The target is thioesterase pynI from Aspergillus niger.

Target sequence: MEPILHIQGDAHSSLTPLIFIHAVSGLAWPYMALGNLSNTSDPARSRPVYGISSPVYSSELQPHGPYLLGGWSMGGMIAVKMAEILQAKKETVQQVILLDSINPEKYPAFVNEEEHRIIADGLFTNVCQAMGMADLADDSDDEDNRSDASDASDDGSTMSDEEEEDDNLHRLFSTMRRHIHASTLSISSTEPGKLLPPNSVCHTSVTLVKCTQLSETVPALFSARQRCIRRCALHPTLQWRPQNFDRFRTLLIDARHDSLFDEEHVEEVTSMLRQILESC

Starting minibinder: MVLTLRRIVKILSAAEASPEGLRKAMKKVREMIEWAKKNGASEMYSFQLERLFNVLEQIERARQ

Folding the sequences together gives this model.
Amino acid sequence: MEPILHIQGDAHSSLTPLIFIHAVSGLAWPYMALGNLSNTSDPARSRPVYGISSPVYSSELQPHGPYLLGGWSMGGMIAVKMAEILQAKKETVQQVILLDSINPEKYPAFVNEEEHRIIADGLFTNVCQAMGMADLADDSDDEDNRSDASDASDDGSTMSDEEEEDDNLHRLFSTMRRHIHASTLSISSTEPGKLLPPNSVCHTSVTLVKCTQLSETVPALFSARQRCIRRCALHPTLQWRPQNFDRFRTLLIDARHDSLFDEEHVEEVTSMLRQILESC
Amino acid sequence: MVLTLRRIVKILSAAEASPEGLRKAMKKVREMIEWAKKNGASEMYSFQLERLFNVLEQIERARQ
């Protein structure tokens, strides 16, 4: 798998590239659903946009600033950490764009391994639903690919080709499940004040795109955790401290966390991102 | 009409699995692009397809 995807724009443009970081799945593929983030078809004016599918190796892509970073969910958490690291190296981070990312310092720790397993599996189910593959989330059913009705091409392929494609999707989601388990543990191990000490300032602008609809990923069995996550999700800045940044603004979208790249919302997300990028 | 995340995942997972999966994915996306041109699909759908094909070309180059 390529660690860096060229999602859109012109790699030779002088515009600052936008770098999107993968979420808990470890895949930058959701960003391929975005429409054109540039207001022009002129290649020299089309901002390059890249997606990173694993822990960042930015020196191959962009060794020096200014930087423009963003991410959905965990990807936004990583982008803030990257901005802090880059500032310590005296690089400029122009903006960090957060797509509904909660401050990981306020994310509650798991009480035990059982709570972690149940919560991570619930999150895996939600990711599978967002990708239109809900049957794979059960892990008890064979992969079902019957829903690819929009394919108009005549495919004379054999049964083995269809079985291979189904096996590939199953392996993908198995890898995603493992990545989600590791990522949720990493997020929950973030100690308060360790990402952004209360008195520190990361000299960057932050734009938070905040979803207004709740996503219930915590079973009622873990009611204390459920209340904590709900409190974080309802918080006006998703628990980020605006004073830790040069600028902090919040834009609202009437969507759920996992629906931002769905057909219903992706045009609005594209328009919001386009507007954010014009101010850079 | 937009290219759904489900379609993107299916195409990219096939392309990552093997060189034959990549060849089939590229053929499929080329056919979808031609269909979109014939039927006057939205600018967004056409844009998404062209970007998806370019990512498939990136994967192809990385394997050579």
């Amino acid at each position: 798998m390529e660690p860096i995807l060229h999602i859109q724009g012109d790699a030779h443009s002088s515009l600052t590239p936008l770098i999107f970081i993968h979420a808990v799945s470890g895949l930058a593929w959701p960003y391929m659903a975005l429409g054109n983030l540039s207001n022009t078809s002129d290649p020299a004016r089309s901002r390059p946009v890249y997606g990173i599918s694993s822990p960042v190796y930015s020196s191959e892509l962009q060794p020096h600033g200014p930087y423009l970073l963003g991410g959905w969910s965990m990807g936004g958490m990583i982008a803030v950490k990257m901005a802090e690291i880059l500032q310590a190296k005296k690089e400029t981070v122009q903006q960090v764009i957060l797509l509904d990312s909660i401050n990981p310092e306020k994310y509650p720790a798991f009480v035990n391994e059982e709570e972690h397993r149940i919560i991570a599996d619930g999150l895996f189910t939600n990711v599978c639903q967002a990708m239109g593959m809900a049957d794979l989330a059960d892990d008890s059913d064979d992969e079902d690919n019957r829903s690819d009705a929009s394919d108009a091409s005549d495919d004379g392929s054999t049964m083995s080709d269809e079985e291979e494609e189904d096996d590939n999707l199953h392996r993908l989601f198995s890898t995603m499940r493992r990545h989600i388990h590791a990522s949720t543990l990493s997020i929950s191990s973030t100690e308060p004040g360790k990402l952004l000490p209360p008195n520190s300032v990361c000299h960057t602008s932050v734009t938070l795109v905040k979803c207004t609809q709740l996503s219930e990923t915590v079973p009622a069995l873990f009611s204390a955790r459920q209340r904590c996550i709900r409190r974080c999700a309802l918080h006006p800045t998703l628990q980020w401290r605006p004073q830790n940044f040069d600028r902090f603004r919040t834009l609202l979208i009437d969507a759920r966390h996992d629906s931002l790249f769905d057909e219903e919302h992706v045009e609005e997300v594209t328009s919001m991102l386009r507007q954010i990028l014009e101010s850079c | 009409m937009v290219l759904t995340l489900r379609r993107i995942v299916k195409i990219l997972s096939a392309a990552e699995a093997s060189p034959e999966g990549l060849r089939k994915a590229m053929k499929k996306v080329r056919e979808m692009i031609e269909w979109a041109k014939k039927n006057g699909a939205s600018e967004m759908y056409s844009f998404q397809l062209e970007r998806l094909f370019n990512v498939l070309e990136q994967i192809e180059r990385a394997r050579q």

All structures and binding effects described here are predicted by computation, and none has been measured.

The first variant makes the change R7->Q in helix 1 of the binder, where the arginine forms a salt bridge with target D148. Predicted binding is essentially unchanged, so the starting design remains the parent sequence. Q7 finds no lasting partner on the target, which suggests that the salt bridge adds little, as is common for charge pairs exposed to water.

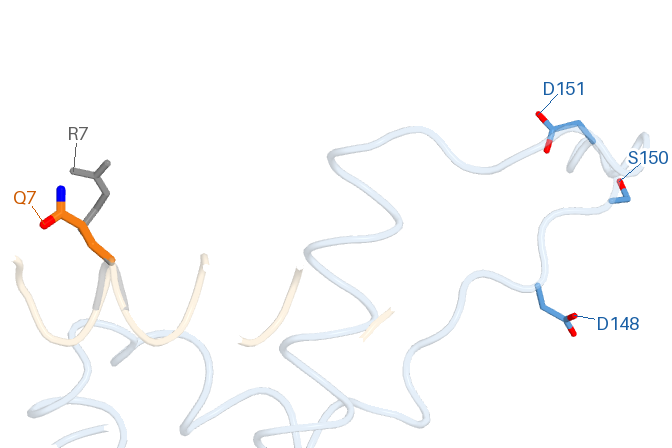
R7->Q, with the old side chain in gray, the new one in orange, and target D148, S150 and D151 in blue. The close-ups each come from a single predicted structure, whose polar contacts are dashed; the description keeps to bonds found in a majority of the models.

Further along helix 1, S13->N replaces a serine that rests against target W29. The change is predicted to be harmless but no help, and it is not kept. N13 touches target W29, L169 and L172 and hydrogen bonds to the backbone of target N168. The cost of stripping water from the amide may cancel what these contacts offer.

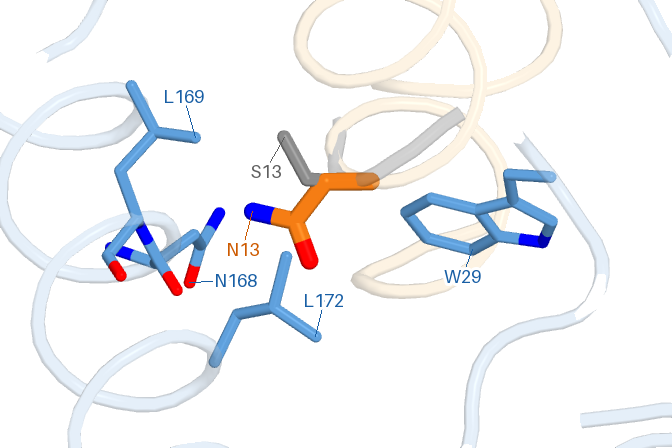
S13->N beside target W29, N168, L169 and L172.

The next variant combines K24->Q in helix 2 with R51->Q in helix 3. K24 has a salt bridge to target D161, while R51 hydrogen bonds to the backbone of target I7 and leans on target Q8. Predicted affinity rises, and both changes enter the parent sequence. Q24 makes no stable contact, but Q51 lies against target I7 and hydrogen bonds to target Q8 and the backbone of target M32 and L34. Glutamine is shorter than arginine and can both donate and accept hydrogen bonds, which plausibly suits this stretch of backbone, although neither change is tested alone.

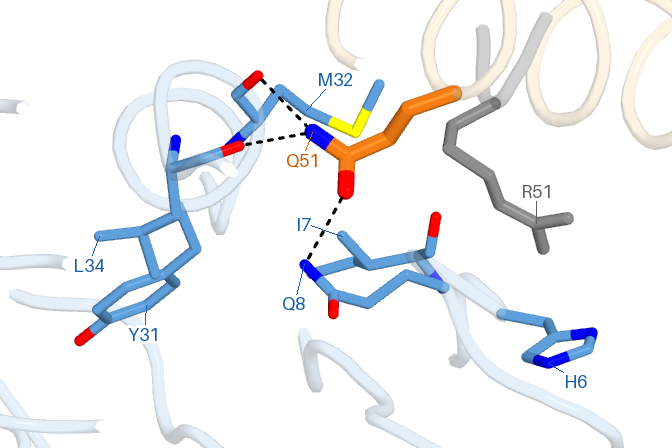
R51->Q among target H6, I7, Q8, Y31, M32 and L34.

M44->Y puts an aromatic ring in helix 3, where methionine sits against target G35, V266 and E267. Computed binding holds level, so M44 stays. The tyrosine contacts target V266, E267 and T270, with hydrogen bonds to T270 and the V266 backbone. These bonds may merely replace ones that the same groups would make with water.

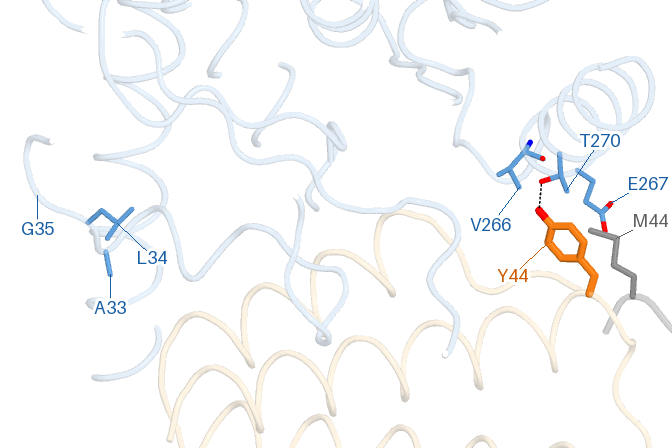
M44->Y with target A33, L34, G35, V266, E267 and T270.

M44->F comes together with V9->Y, which replaces a helix 1 valine touching target W29, M131 and M133. The pair is predicted to bind better and is carried forward. F44 retains the methionine's partners and adds target T270. Y9 lies against target W29, P30, A130 and M131, and binder L5 picks up target F261. Larger side chains covering more nonpolar surface could explain the gain, but this variant alone cannot say which ring matters.

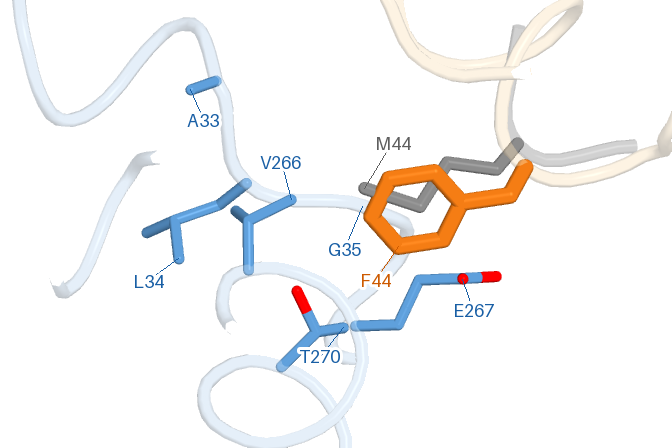
M44->F with target A33, L34, G35, V266, E267 and T270.

R6->E and Q51->M both alter residues that hydrogen bond to the target. R6, in helix 1, reaches the backbone of target Q129, and Q51 bonds to target Q8, M32 and L34. Predicted affinity falls sharply, and the parent sequence is retained. The variant cannot be placed on the target with any confidence, so its contacts are unknown. Methionine cannot reproduce the amide's hydrogen bonds, and glutamate reverses a charge while removing a donor, so either change could be responsible.

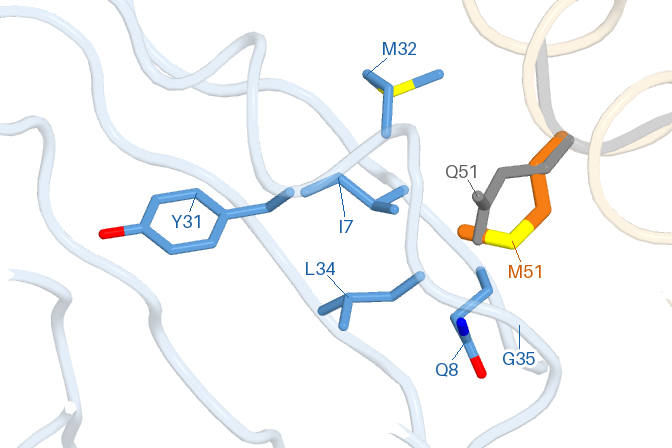
Q51->M, overlaid on the parent's pose, with target I7, Q8, Y31, M32, L34 and G35.

S13->N is now tried on a parent sequence carrying Y9, Q24, F44 and Q51, in which the serine only grazes target W29, M131, M133 and L169. Computed binding goes up by a wide margin, and N13 is adopted. The asparagine hydrogen bonds to the backbone of target M131 and touches target M133. The binder also shifts: its E16 meets target L172 but approaches the like charge of target E2, and its V2 and R6 lose contacts. Since the same change made no difference earlier, its value seems to depend on the surrounding sequence and the pose that this allows.

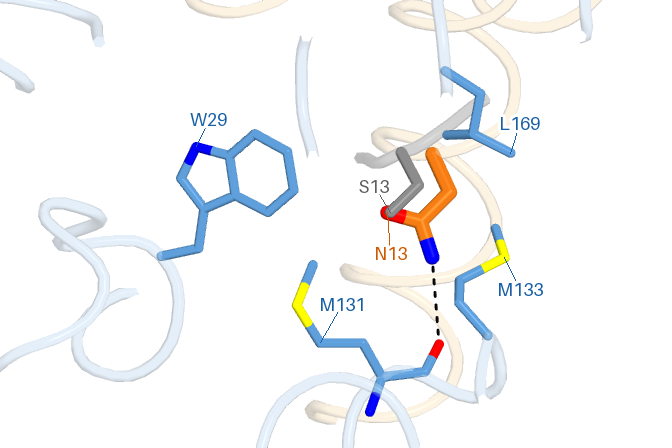
S13->N beside target W29, M131, M133 and L169.

Another variant pairs A17->S with F44->R. A17, in helix 1, touches target E165 and L169 and has a backbone hydrogen bond to target N168, while F44 in the current pose lies on target Q8, G35 and N36. Predicted binding is greatly reduced, and neither change is kept. R44 forms a salt bridge with target E267, but S17 hardly reaches N168, and the binder moves so that N13 loses its hold on target M131 and M133. The new charge pair apparently cannot make up for the contacts given away, though the loss cannot be assigned to one change.

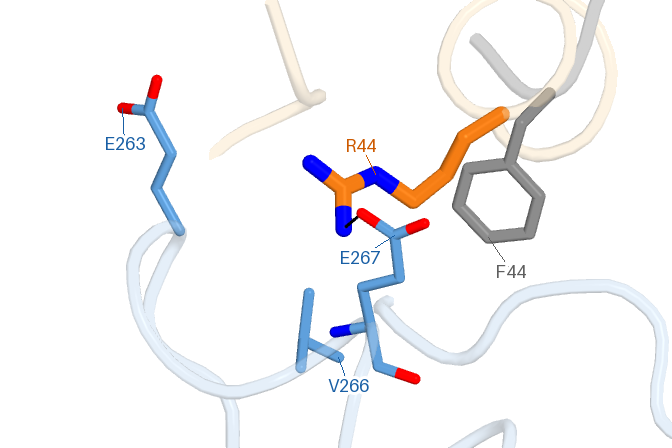
F44->R, with the old binder overlaid on the new pose, near target E263, V266 and E267.

L3->M alters the loop before helix 1, where leucine just brushes target A33. Predicted affinity stays about where it was, and L3 remains. Methionine makes only glancing contact with target M32 and A33, so the position is probably too peripheral for this swap to matter.

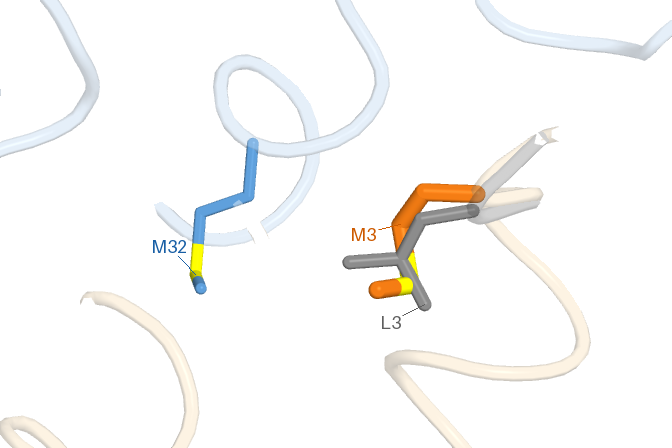
L3->M near target M32.

N13->S and Q51->R restore the starting residues at both positions. In the parent sequence, N13 engages target M131 and M133, and Q51 now touches and hydrogen bonds to target H6. The variant is predicted to bind far worse and is dropped. The pose moves, leaving S13 against target W29 and R51 back on target Q8 and the I7 backbone. This fits the earlier signs that amides suit these positions, without separating their contributions.

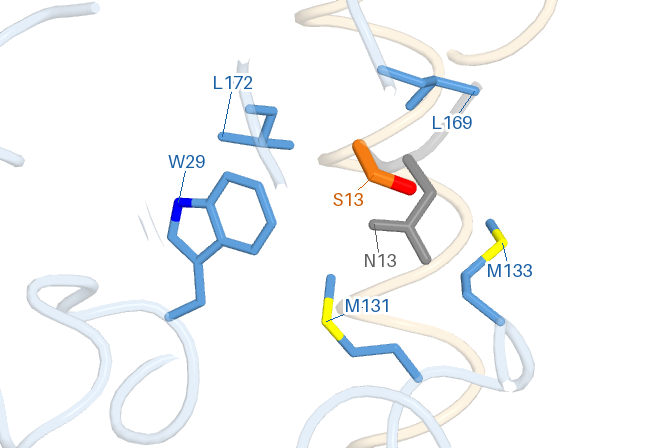
N13->S with target W29, M131, M133, L169 and L172.

In helix 3, L52->M replaces a leucine that contacts target M32. The change is predicted to be helpful and joins the parent sequence. M52 has the same partner, but the binder settles differently: V2 regains target E263, F44 regains target V266, and E16 hydrogen bonds to the backbone of target M1. Binder N13 gives up its bond to target M131, so that bond is evidently dispensable in this pose. A flexible, unbranched side chain may fit M32 more comfortably and let the rest of the interface adjust.

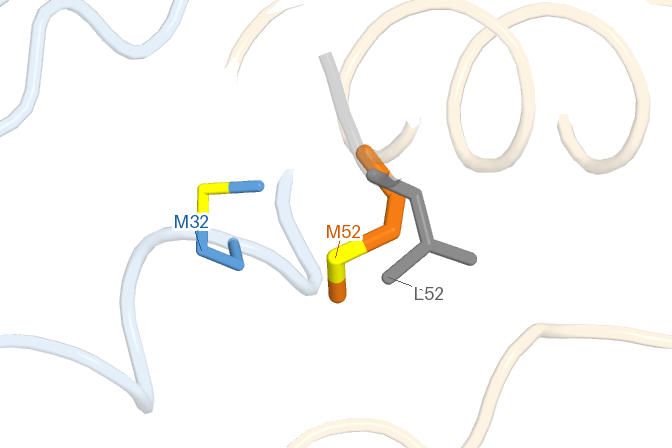
L52->M against target M32.

N13->A is combined with W35->Y. At this point N13 rests on target W29, and W35, in helix 2, has no persistent contact with the target. Computed binding goes down steeply, so both changes are discarded. A13 touches target W29, N168 and L169, and Y35 stays out of contact, which leaves the loss unexplained by the contacts. The missing amide could matter, or the smaller ring could disturb the binder's own fold.

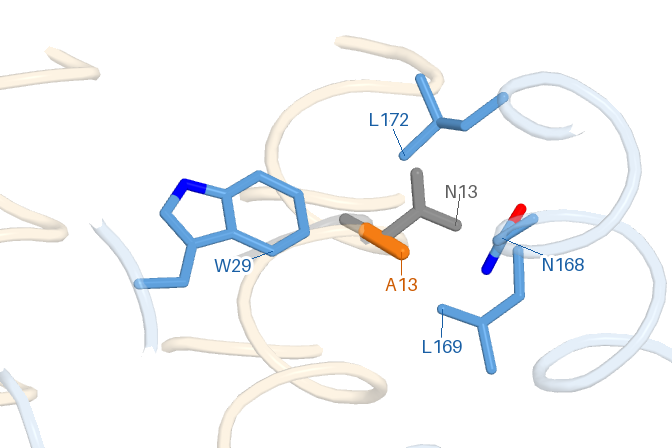
N13->A beside target W29, N168, L169 and L172.

K28->R changes a helix 2 lysine that has no regular partner in this pose, and the accompanying I59->H changes a helix 3 isoleucine lying against target E2. Together they are predicted to be very harmful, and the parent sequence stands. R28 also fails to engage the target, while H59 only skims target E2 and L5. Weaker nonpolar packing at position 59 is a reasonable guess, but an effect of the arginine cannot be excluded.

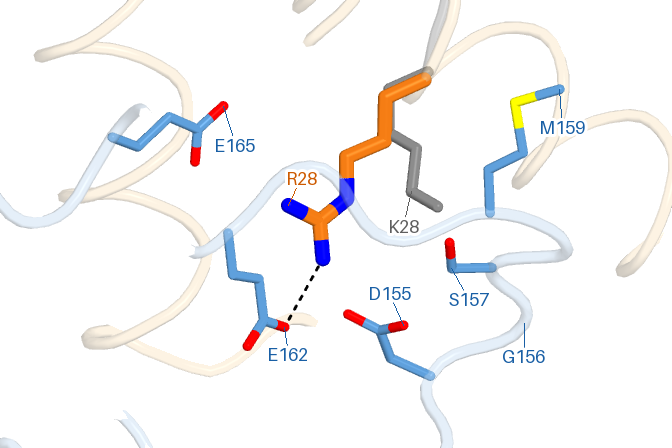
K28->R with target D155, G156, S157, M159, E162 and E165.

Y9->V returns valine to the spot where tyrosine contacts target W29, P30 and M131. Predicted binding is about the same, and Y9 is retained. V9 touches target W29, M131 and M133, so a small hydrophobic residue appears sufficient. This points to M44->F as the likelier source of the earlier joint gain, although the parent sequence has changed since then.

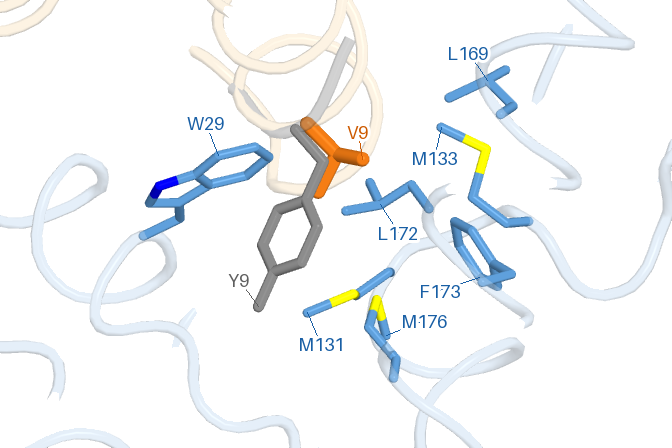
Y9->V among target W29, M131, M133, L169, L172, F173 and M176.

The best design overall carries V9->Y, S13->N, K24->Q, M44->F, R51->Q and L52->M. It is predicted to bind far better than the starting design, and its interface is modelled with confidence.

Final sequence: MVLTLRRIYKILNAAEASPEGLRQAMKKVREMIEWAKKNGASEFYSFQLEQMFNVLEQIERARQ

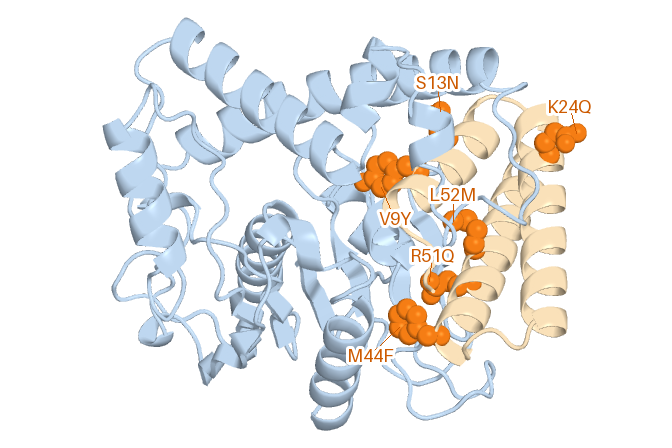
The final complex, with the target in pale blue, the binder in pale orange and the side chains that differ from the start as orange spheres.

For this target, the predictions favor a binder that lays helices 1 and 3 around the target segment from W29 to N36. Helix 1 supplies mostly nonpolar side chains: L5 on target P30 and F261, I8 on target M32 and A33, L12 on target W29, and either tyrosine or valine at position 9 on target W29 and M131. Asparagine is preferred at binder position 13, though its benefit appears only after other changes are in place.

On helix 3, the predictions favor phenylalanine at 44 against target G35, V266, E267 and T270, with F47 alongside on target Q8, G35 and N36. Methionine is preferred to leucine at 52, where it shares target M32 with binder V55. Glutamines at 48, 51 and 58 hydrogen bond to the target's backbone, and of these only Q51 has support from variants.

Extra polar contacts do not reliably raise predicted affinity, as the R7 salt bridge and the Y44 hydrogen bonds show. The combinations to avoid are R6->E with Q51->M, A17->S with F44->R, N13->S with Q51->R, N13->A with W35->Y, and K28->R with I59->H. Each of those predicted losses belongs to a pair, but the cautious reading is to keep amides at binder positions 13 and 51 and nonpolar side chains at 44 and 59.